# Mutating a helical minibinder against thymidylate kinase

The target was thymidylate kinase from Paenibacillaceae, and the binder was a 65-residue miniprotein. Every structure and change in binding described here came from computational prediction, not from experiment.

Target sequence: MIIISVEGIDASGKETQVNKLFLALKKKGHDVAVAGFPRYHTPIGQVLLGYFQGDISLTTEAVHMLLEADRQDFMEDILLYEETGCDFLILDRFTLSNLAFGVARGVDLDWLRGLAKKIRQPDLTFILDISAETSFNRKPERDILEMDEELQRRARVVYQTLARRLSDEEDRLIQVIDANTATPDEIHEVLMSHIETLYLGAQFPEVAAEE

Starting binder sequence: MSEEDKEEERIRKKIKILLQRAIASLKFRLENLGKYMSPEDYELLKAVLEYFENKYKRFKEEYES

Predicted complex (target, then binder):
Amino acid sequence: MIIISVEGIDASGKETQVNKLFLALKKKGHDVAVAGFPRYHTPIGQVLLGYFQGDISLTTEAVHMLLEADRQDFMEDILLYEETGCDFLILDRFTLSNLAFGVARGVDLDWLRGLAKKIRQPDLTFILDISAETSFNRKPERDILEMDEELQRRARVVYQTLARRLSDEEDRLIQVIDANTATPDEIHEVLMSHIETLYLGAQFPEVAAEE
Amino acid sequence: MSEEDKEEERIRKKIKILLQRAIASLKFRLENLGKYMSPEDYELLKAVLEYFENKYKRFKEEYES
């Protein structure tokens, strides 16, 4: 099973791209699943929803612990998808969001990385890079964290830093995609090109080993 | 029951759980967060939900009739 995550600041087009990828891979005959984070329908997700809507108060570290607990609790579903023959699992945010927004809020990176140590990471991550200005122009109505333009600006910088650092330190495949001016269909074709390259490498290991 | 029949039943139960969880998650997002989505994103999410709902319907017709 190939796990793909789509990341970026708010209004970067993550959900659009996840859903386009799902439909395209299904049309190619693959068994495909999707998940979005936080999983707001779960008990953990309900606490996080209350926080993001401003209905409850939590400390910054408690929020980031709960965000990672939501991903950790999803490990059962990942195992079930593998056991049942899923080909692609496409994630709208995953552990990288917690790192990016946590660091942008002043939480220690090594502490945040420690929370994710037992979580299976995606095989391929796309960061849809937009400016904070583009983010706010696309989506004027927002939750409590989305309303903080400076937080979005800092999170964008952290995403770019993490793309380089985690690729080097954790041998992760992370692609930063410029999503400021490209159309949704143009972005989709770029993402599909990367996925097809990864899929061919999984089918033909000797071709992938040339790298 | 044969060991093969028991294993097929275990796999079917796992598929059912995953379909139910996927549908619950997508329905929640559509019903509670849909007001924050563009019309295009709303229709894409609805199309994804319809795929899982149809898959679950076919699963029930094949294995739970």
């Amino acid at each position: 099973m190939i796990i793909i995550s789509v990341e970026g600041i708010d209004a970067s087009g993550k959900e659009t791209q996840v859903n386009k990828l799902f439909l395209a891979l299904k049309k190619k005959g693959h068994d495909v699943a999707v998940a979005g984070f936080p999983r707001y329908h779960t008990p953990i997700g309900q606490v996080l929803l209350g926080y993001f809507q401003g209905d409850i108060s939590l400390t910054t570290e408690a929020v980031h612990m709960l965000l990672e607990a939501d991903r950790q609790d999803f490990m059962e579903d990942i195992l079930l998808y593998e056991e049942t023959g899923c080909d692609f699992l496409i994630l709208d945010r995953f552990t990288l969001s917690n790192l990016a927004f946590g660091v942008a809020r002043g939480v220690d990176l090594d502490w945040l990385r420690g929370l994710a140590k037992k979580i299976r990471q995606p095989d391929l991550t796309f960061i849809l890079d937009i400016s904070a200005e583009t983010s706010f122009n696309r989506k004027p109505e927002r939750d409590i964290l989305e309303m903080d333009e400076e937080l979005q600006r800092r999170a964008r910088v952290v995403y770019q830093t993490l793309a380089r650092r985690l690729s080097d330190e954790e041998d992760r495949l992370i692609q930063v995609i410029d999503a400021n001016t490209a159309t949704p269909d143009e972005i989709h074709e770029v993402l599909m090109s990367h996925i097809e390259t990864l899929y061919l490498g999984a089918q033909f290991p000797e071709v992938a080993a040339e790298e | 029951m044969s060991e093969e029949d028991k294993e097929e039943e275990r796999i079917r139960k796992k598929i059912k759980i995953l379909l139910q969880r996927a549908i619950a998650s997508l329905k929640f997002r559509l019903e509670n967060l849909g007001k924050y989505m563009s019309p295009e994103d709303y229709e894409l999410l609805k199309a994804v939900l319809e795929y899982f709902e149809n898959k679950y319907k076919r699963f029930k017709e094949e294995y739970e009739s």

The binder met the target with two helices. Helix 1 ran from a target helix bearing Glu76, Asp77, Leu80, Tyr81, Glu83 and Thr84 to the loop holding Tyr40 and His41. Helix 2 lay along another target helix, which presented Thr16, Asn19, Lys20, Phe22 and Lys26, and reached the neighboring strand at Val34.

Each candidate was made from the current lead, initially the starting binder, and compared with it. Mutations always refer to the binder.

## 1. L44Q

Leu44, on binder helix 2, rested against the target's Thr16, Asn19 and Lys20. Replacing it with glutamine decreased predicted affinity. Gln44 retained only the contact with Asn19, suggesting that a polar amide covered the nonpolar parts of these side chains less well than leucine.

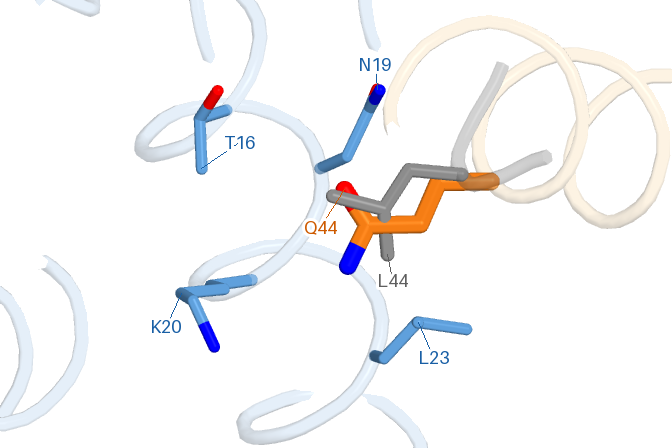
L44Q beside target Thr16, Asn19, Lys20 and Leu23, with the old side chain in gray, the new one in orange and target residues in blue. Throughout, dashed lines are the polar contacts of just the one model drawn; the description keeps to bonds found in a majority of the models.

## 2. E3K

Glu3, near the start of helix 1, had no consistent contact with the target. Reversing its charge left predicted affinity essentially unchanged. Lys3 found no partner either, so the position was probably too remote for its charge to matter.

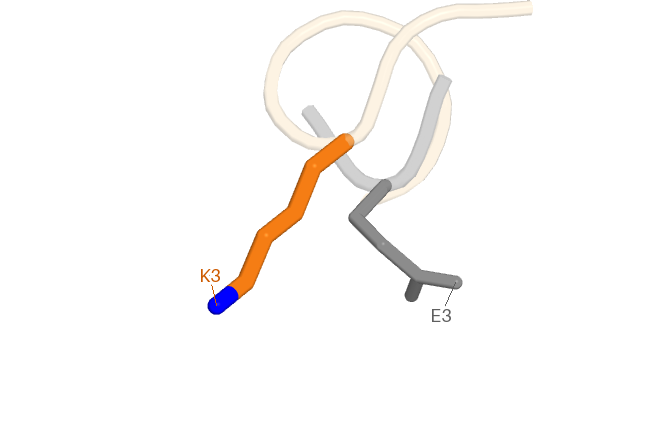
E3K, with no target residue near enough to be drawn.

## 3. S25A and F28Y

On helix 1, Ser25 grazed the target's His41, while Phe28 lay against Tyr40, His41 and Leu49. The double mutation was expected to enhance affinity, and this candidate became the current lead.

Ala25 still only grazed His41. Tyr28 kept the contacts with Tyr40 and His41 and traded Leu49 for a hydrogen bond to the target's Gln46. Binder Val48 also gained contact with target Leu23. The added hydroxyl offered a plausible explanation, but neither mutation was tested alone.

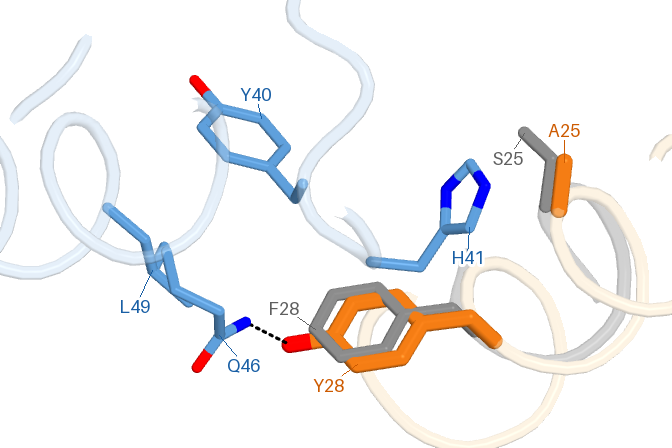
F28Y and S25A with target Tyr40, His41, Gln46 and Leu49.

## 4. A25L and A47N

Ala25 sat at the edge of the target's His41, and Ala47, on helix 2, touched its Leu23. With leucine and asparagine in their places, the candidate was expected to be a weaker binder.

Leu25 reached target Ala35, Arg39 and His41, binder Leu26 met target Val34, and binder Arg29 gained a salt bridge to target Asp92. Asn47, however, lost hold of Leu23. Crowding at position 25 or the lost nonpolar contact could have outweighed the additions.

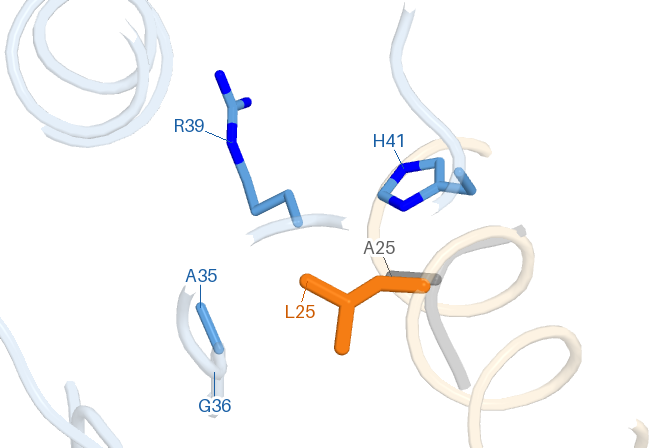
A25L with target Ala35, Gly36, Arg39 and His41.

## 5. L33F

Leu33, toward the end of helix 1, made only marginal contact with the target's Tyr40. Phenylalanine increased predicted affinity, and the mutation joined S25A and F28Y in the current lead.

Phe33 settled against Tyr40, probably because its broad ring could cover an aromatic surface that leucine scarcely reached. Elsewhere, binder Leu44 gained contact with target Lys20, while binder Arg29 lost some packing against target Glu15.

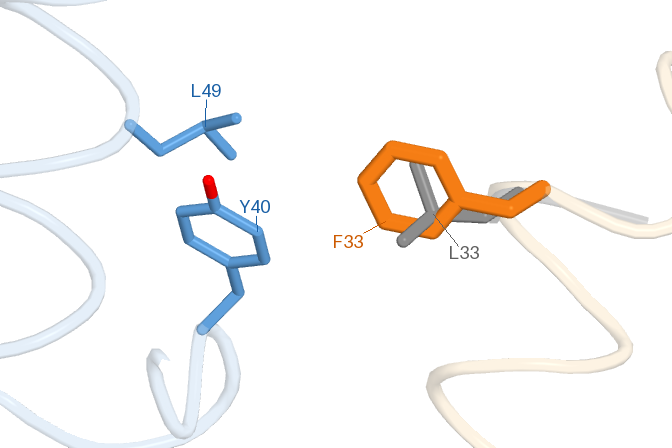
L33F with target Tyr40 and Leu49.

## 6. L45T and Y51H

On helix 2, Leu45 brushed the target's Glu15 and Asn19, and Tyr51 leaned on Phe22 and Lys26. The pair of mutations was computed to be neutral, so the current lead stayed.

Thr45 hydrogen-bonded to Asn19, and His51 kept both of tyrosine's partners. Binder Phe33 and Leu44 gained contacts with target Leu49 and Asn19, respectively, but binder Val48 lost target Leu23 and binder Asp41 approached the similarly charged target Glu15. These shifts may have cancelled out.

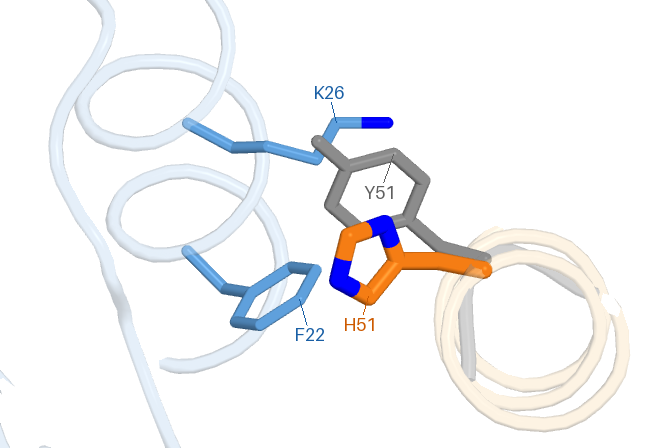
Y51H with target Phe22 and Lys26.

## 7. I11Q

Ile11, on helix 1, skimmed the target's Glu83 and Thr84. Glutamine made no appreciable difference to predicted affinity. It formed a hydrogen bond to the backbone of Glu83, and binder Lys14 gained contact with Thr84. At the rim of an interface, such a bond may merely replace one with water.

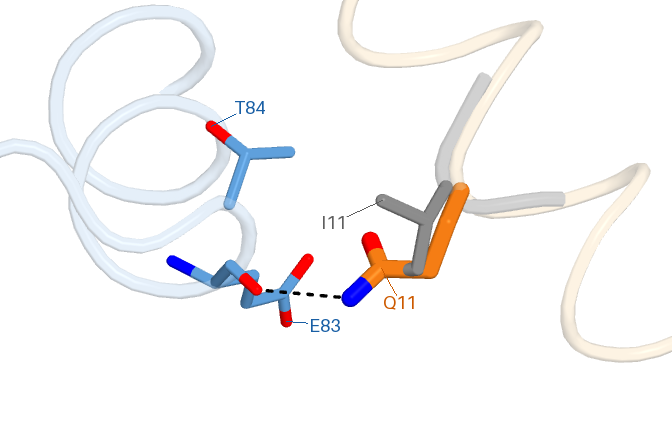
I11Q with target Glu83 and Thr84.

## 8. I15Y and A25G

Ile15, on helix 1, contacted the target's Thr84, and Ala25 lightly touched His41. This candidate was inferior by the score.

Tyr15 and Gly25 kept those same partners, and binder Phe52 gained target Ala33, so the contacts did not explain the decline. Glycine tends to destabilize helices, but its effect could not be separated from that of the bulkier tyrosine.

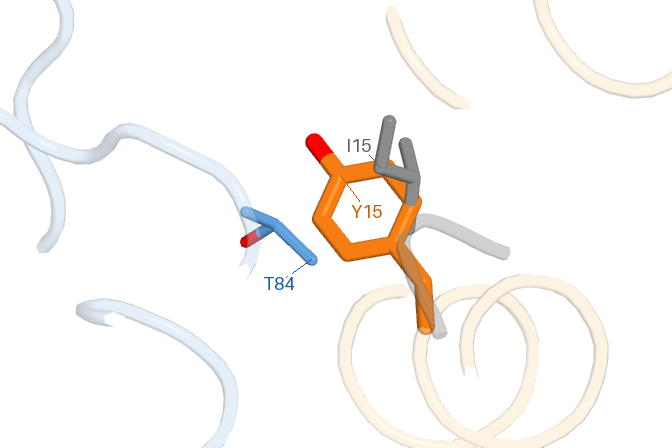
I15Y with target Thr84.

## 9. E40N and L45V

Both positions were on helix 2, Glu40 just within reach of the target's Lys20 and Leu45 of its Glu15 and Asn19. Predicted affinity held roughly steady.

Asn40 grazed target Thr16, Val45 met Glu15, and binder Tyr36 reached target Arg142. Binder Leu44 exchanged Lys20 for Asn19, binder Val48 lost target Leu23, and binder Asp41 neared Glu15. The contacts seemed to have been redistributed without net benefit.

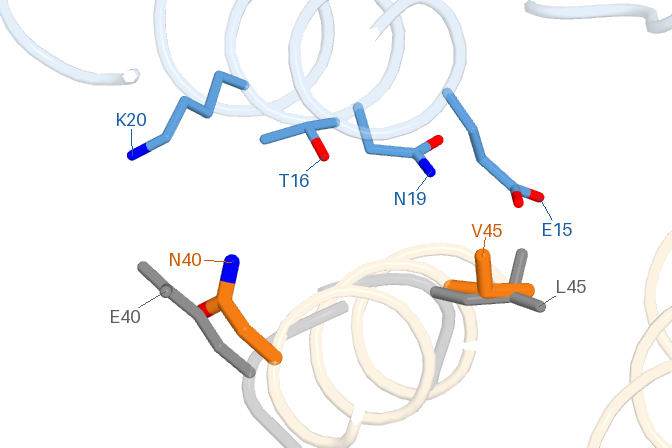
L45V and E40N with target Glu15, Thr16, Asn19 and Lys20.

## 10. D41N

Asp41, early in helix 2, hydrogen-bonded to the target's Thr16. Its uncharged counterpart was expected to bind about equally well.

Asn41 hydrogen-bonded to target Glu15 and Asn19 and lay against Glu15 and Thr16. Binder Leu44 gained Asn19, while binder Glu40 came near another negative charge, target Asp185. Either polar residue appeared adequate here.

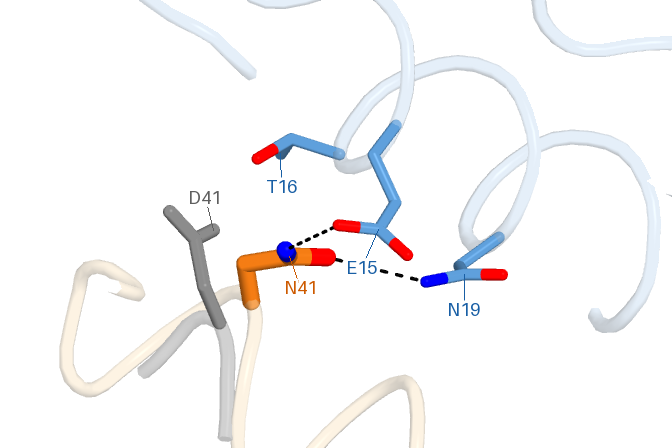
D41N with target Glu15, Thr16 and Asn19.

## 11. L18F

Leu18, on helix 1, nestled among the target's Asp77, Leu80 and Tyr81. Phenylalanine caused a large decrease in predicted affinity.

Phe18 kept Tyr81 and reached Thr84 but lost Asp77 and Leu80. Its rigid ring apparently could not occupy the space that suited branched leucine, although both are hydrophobic.

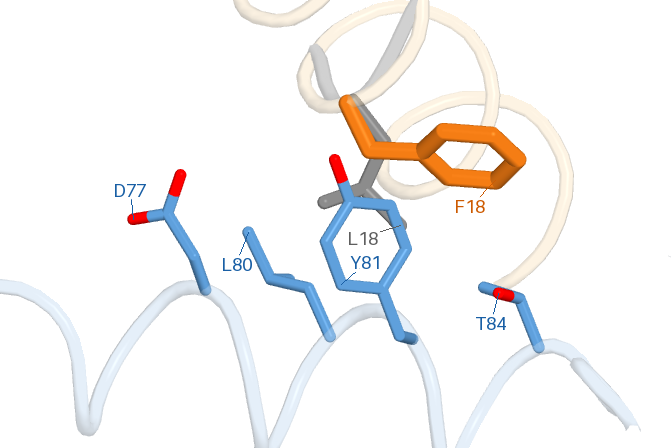
L18F with target Asp77, Leu80, Tyr81 and Thr84.

## 12. A25N and F52W

Ala25 had its glancing contact with the target's His41, and Phe52, on helix 2, rested on Phe22. Enlarging both was computed to be unfavorable.

Asn25 pressed against His41 and hydrogen-bonded to the backbone of target Gly36, while Trp52 added target Ala33. Binder Ala24, Leu26 and Arg29 also gained contacts. These additions did not account for the outcome, though burying an amide or accommodating tryptophan may have carried a cost.

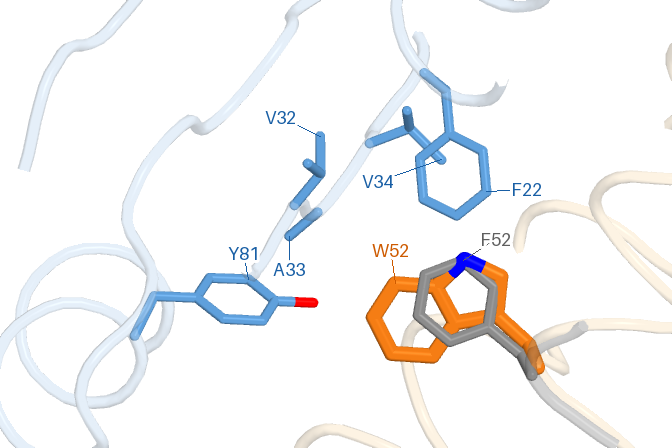
F52W with target Phe22, Val32, Ala33, Val34 and Tyr81.

## 13. Y51V

Tyr51 lay across the target's Phe22 and Lys26. Shrinking it to valine gave a candidate comparable by the score. Val51 reached both partners, and binder Phe52 gained target Val34. Together with the earlier histidine, this suggested that position 51 did not depend on tyrosine's size or hydroxyl.

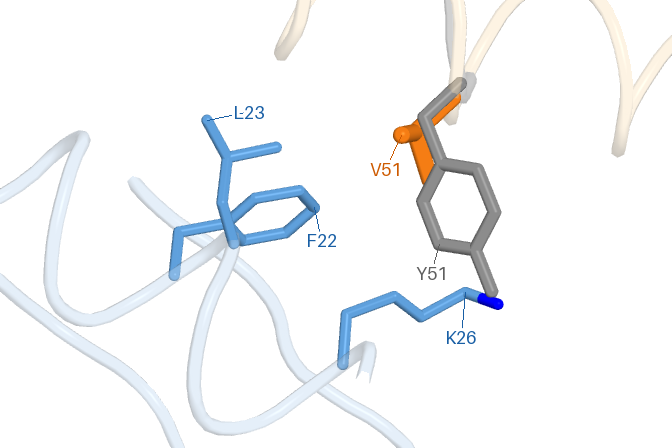
Y51V with target Phe22, Leu23 and Lys26.

## 14. Y28L

Tyr28 contacted the target's Tyr40 and His41 and hydrogen-bonded to Gln46. Leucine was expected to reduce affinity sharply.

Leu28 still touched Tyr40 and His41, but the hydrogen bond disappeared. Added contacts from binder Ala25 to His41 and binder Phe52 to target Val34 did not compensate. Because leucine removed both ring and hydroxyl, either or both could have mattered.

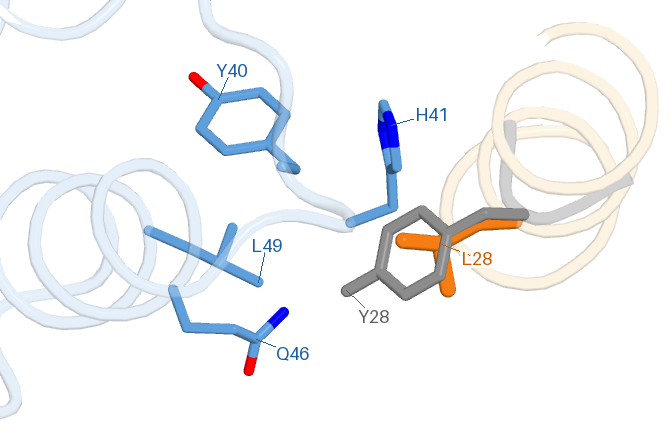
Y28L with target Tyr40, His41, Gln46 and Leu49.

## 15. I11E and V48D

Ile11 was on the fringe of the target's Glu83 and Thr84, whereas Val48, in the middle of helix 2, sat against Asn19, Phe22 and Leu23. Making both acidic gave a far weaker predicted binder.

The candidate could not be placed reliably on the target, so its contacts were unknown. Burying Asp48 against hydrophobic residues was a likely penalty, especially since position 11 had tolerated glutamine, but Glu11 might also have been repelled by Glu83.

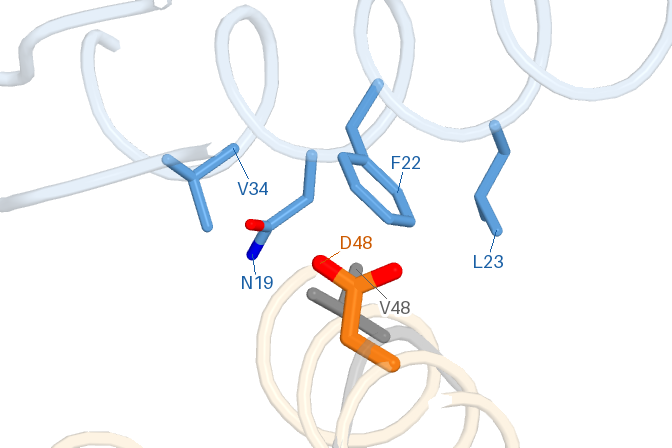
V48D, with the variant laid onto the earlier design's pose, beside target Asn19, Phe22, Leu23 and Val34.

## 16. L45H

Leu45 made only faint contact with the target's Glu15 and Asn19. With histidine, predicted affinity remained about the same. His45 hydrogen-bonded to Glu15, and binder Arg29 regained its packing against that residue. As with threonine and valine, a new contact brought no net gain, suggesting a permissive position.

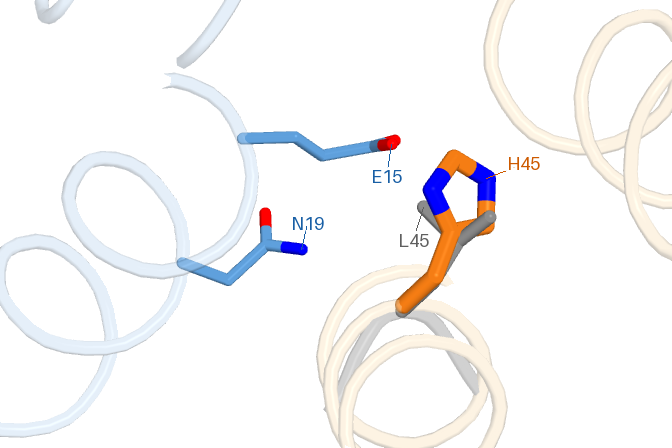
L45H with target Glu15 and Asn19.

## 17. V48F

Val48 fitted against the target's Asn19, Phe22 and Leu23. Phenylalanine was computed to be strongly unfavorable.

Phe48 kept Asn19 and Phe22 but lost Leu23. Binder Ala47 also lost Leu23, and binder Leu44 lost target Lys20. Binder Asp41 neared target Glu15, while binder Arg21 gained packing against target Asp77. The ring probably disturbed the seating of helix 2 in a space better suited to a compact side chain.

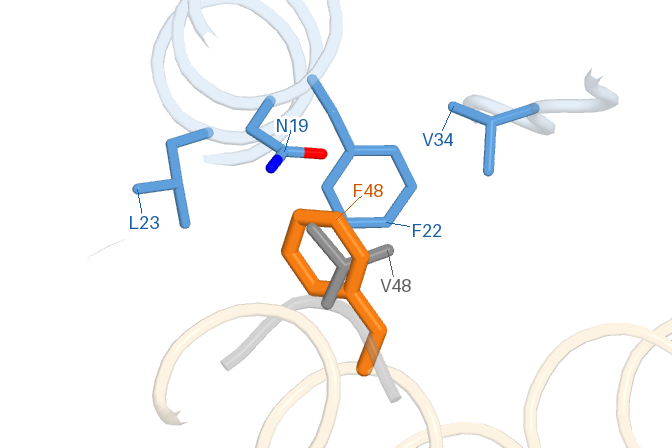
V48F with target Asn19, Phe22, Leu23 and Val34.

## The final design

Candidate 5, carrying S25A, F28Y and L33F, was the best overall. It was expected to be a much stronger binder than the starting design, and its interface was predicted with confidence.

Final binder sequence: MSEEDKEEERIRKKIKILLQRAIAALKYRLENFGKYMSPEDYELLKAVLEYFENKYKRFKEEYES

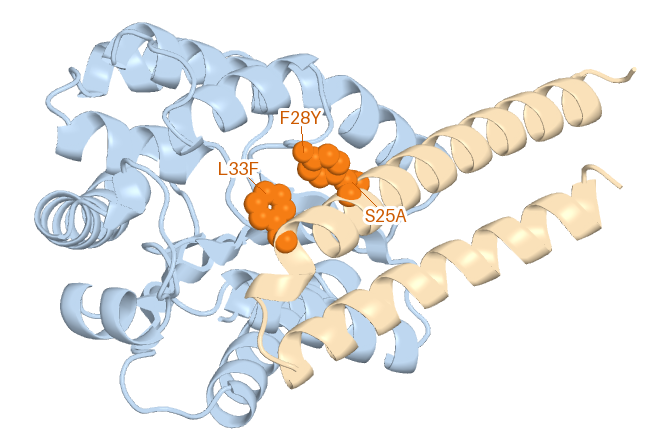
The final complex, with the target in pale blue, the binder in pale orange and side chains that differ from the start as orange spheres.

## What this target wants from a binder

The predictions favored aromatic residues facing the target's Tyr40 and His41 loop: tyrosine at binder position 28, which also reached target Gln46, and phenylalanine at 33. Elsewhere they favored aliphatic side chains of matching size. These were Leu18 among target Asp77, Leu80 and Tyr81, Val48 against target Asn19, Phe22 and Leu23, and Leu44 by target Lys20. Alanine at 25 and 47, Ile15 and Phe52 were also preferred, though their replacements were tested only in pairs.

Salt bridges completed the modelled interface, linking binder Lys14 to target Glu83, Arg21 to Glu76 and Asp77, Arg29 to Glu15, and Lys55 to Asp31, although their importance was not tested. Binder positions 3, 11, 40, 41, 45 and 51 tolerated some substitutions without improvement.

The predictions argued against phenylalanine at 18 or 48, leucine at 28, glutamine at 44 and, less certainly, a negative charge at 48. They favored side chains that fitted the available space over those that simply added contacts or hydrogen bonds.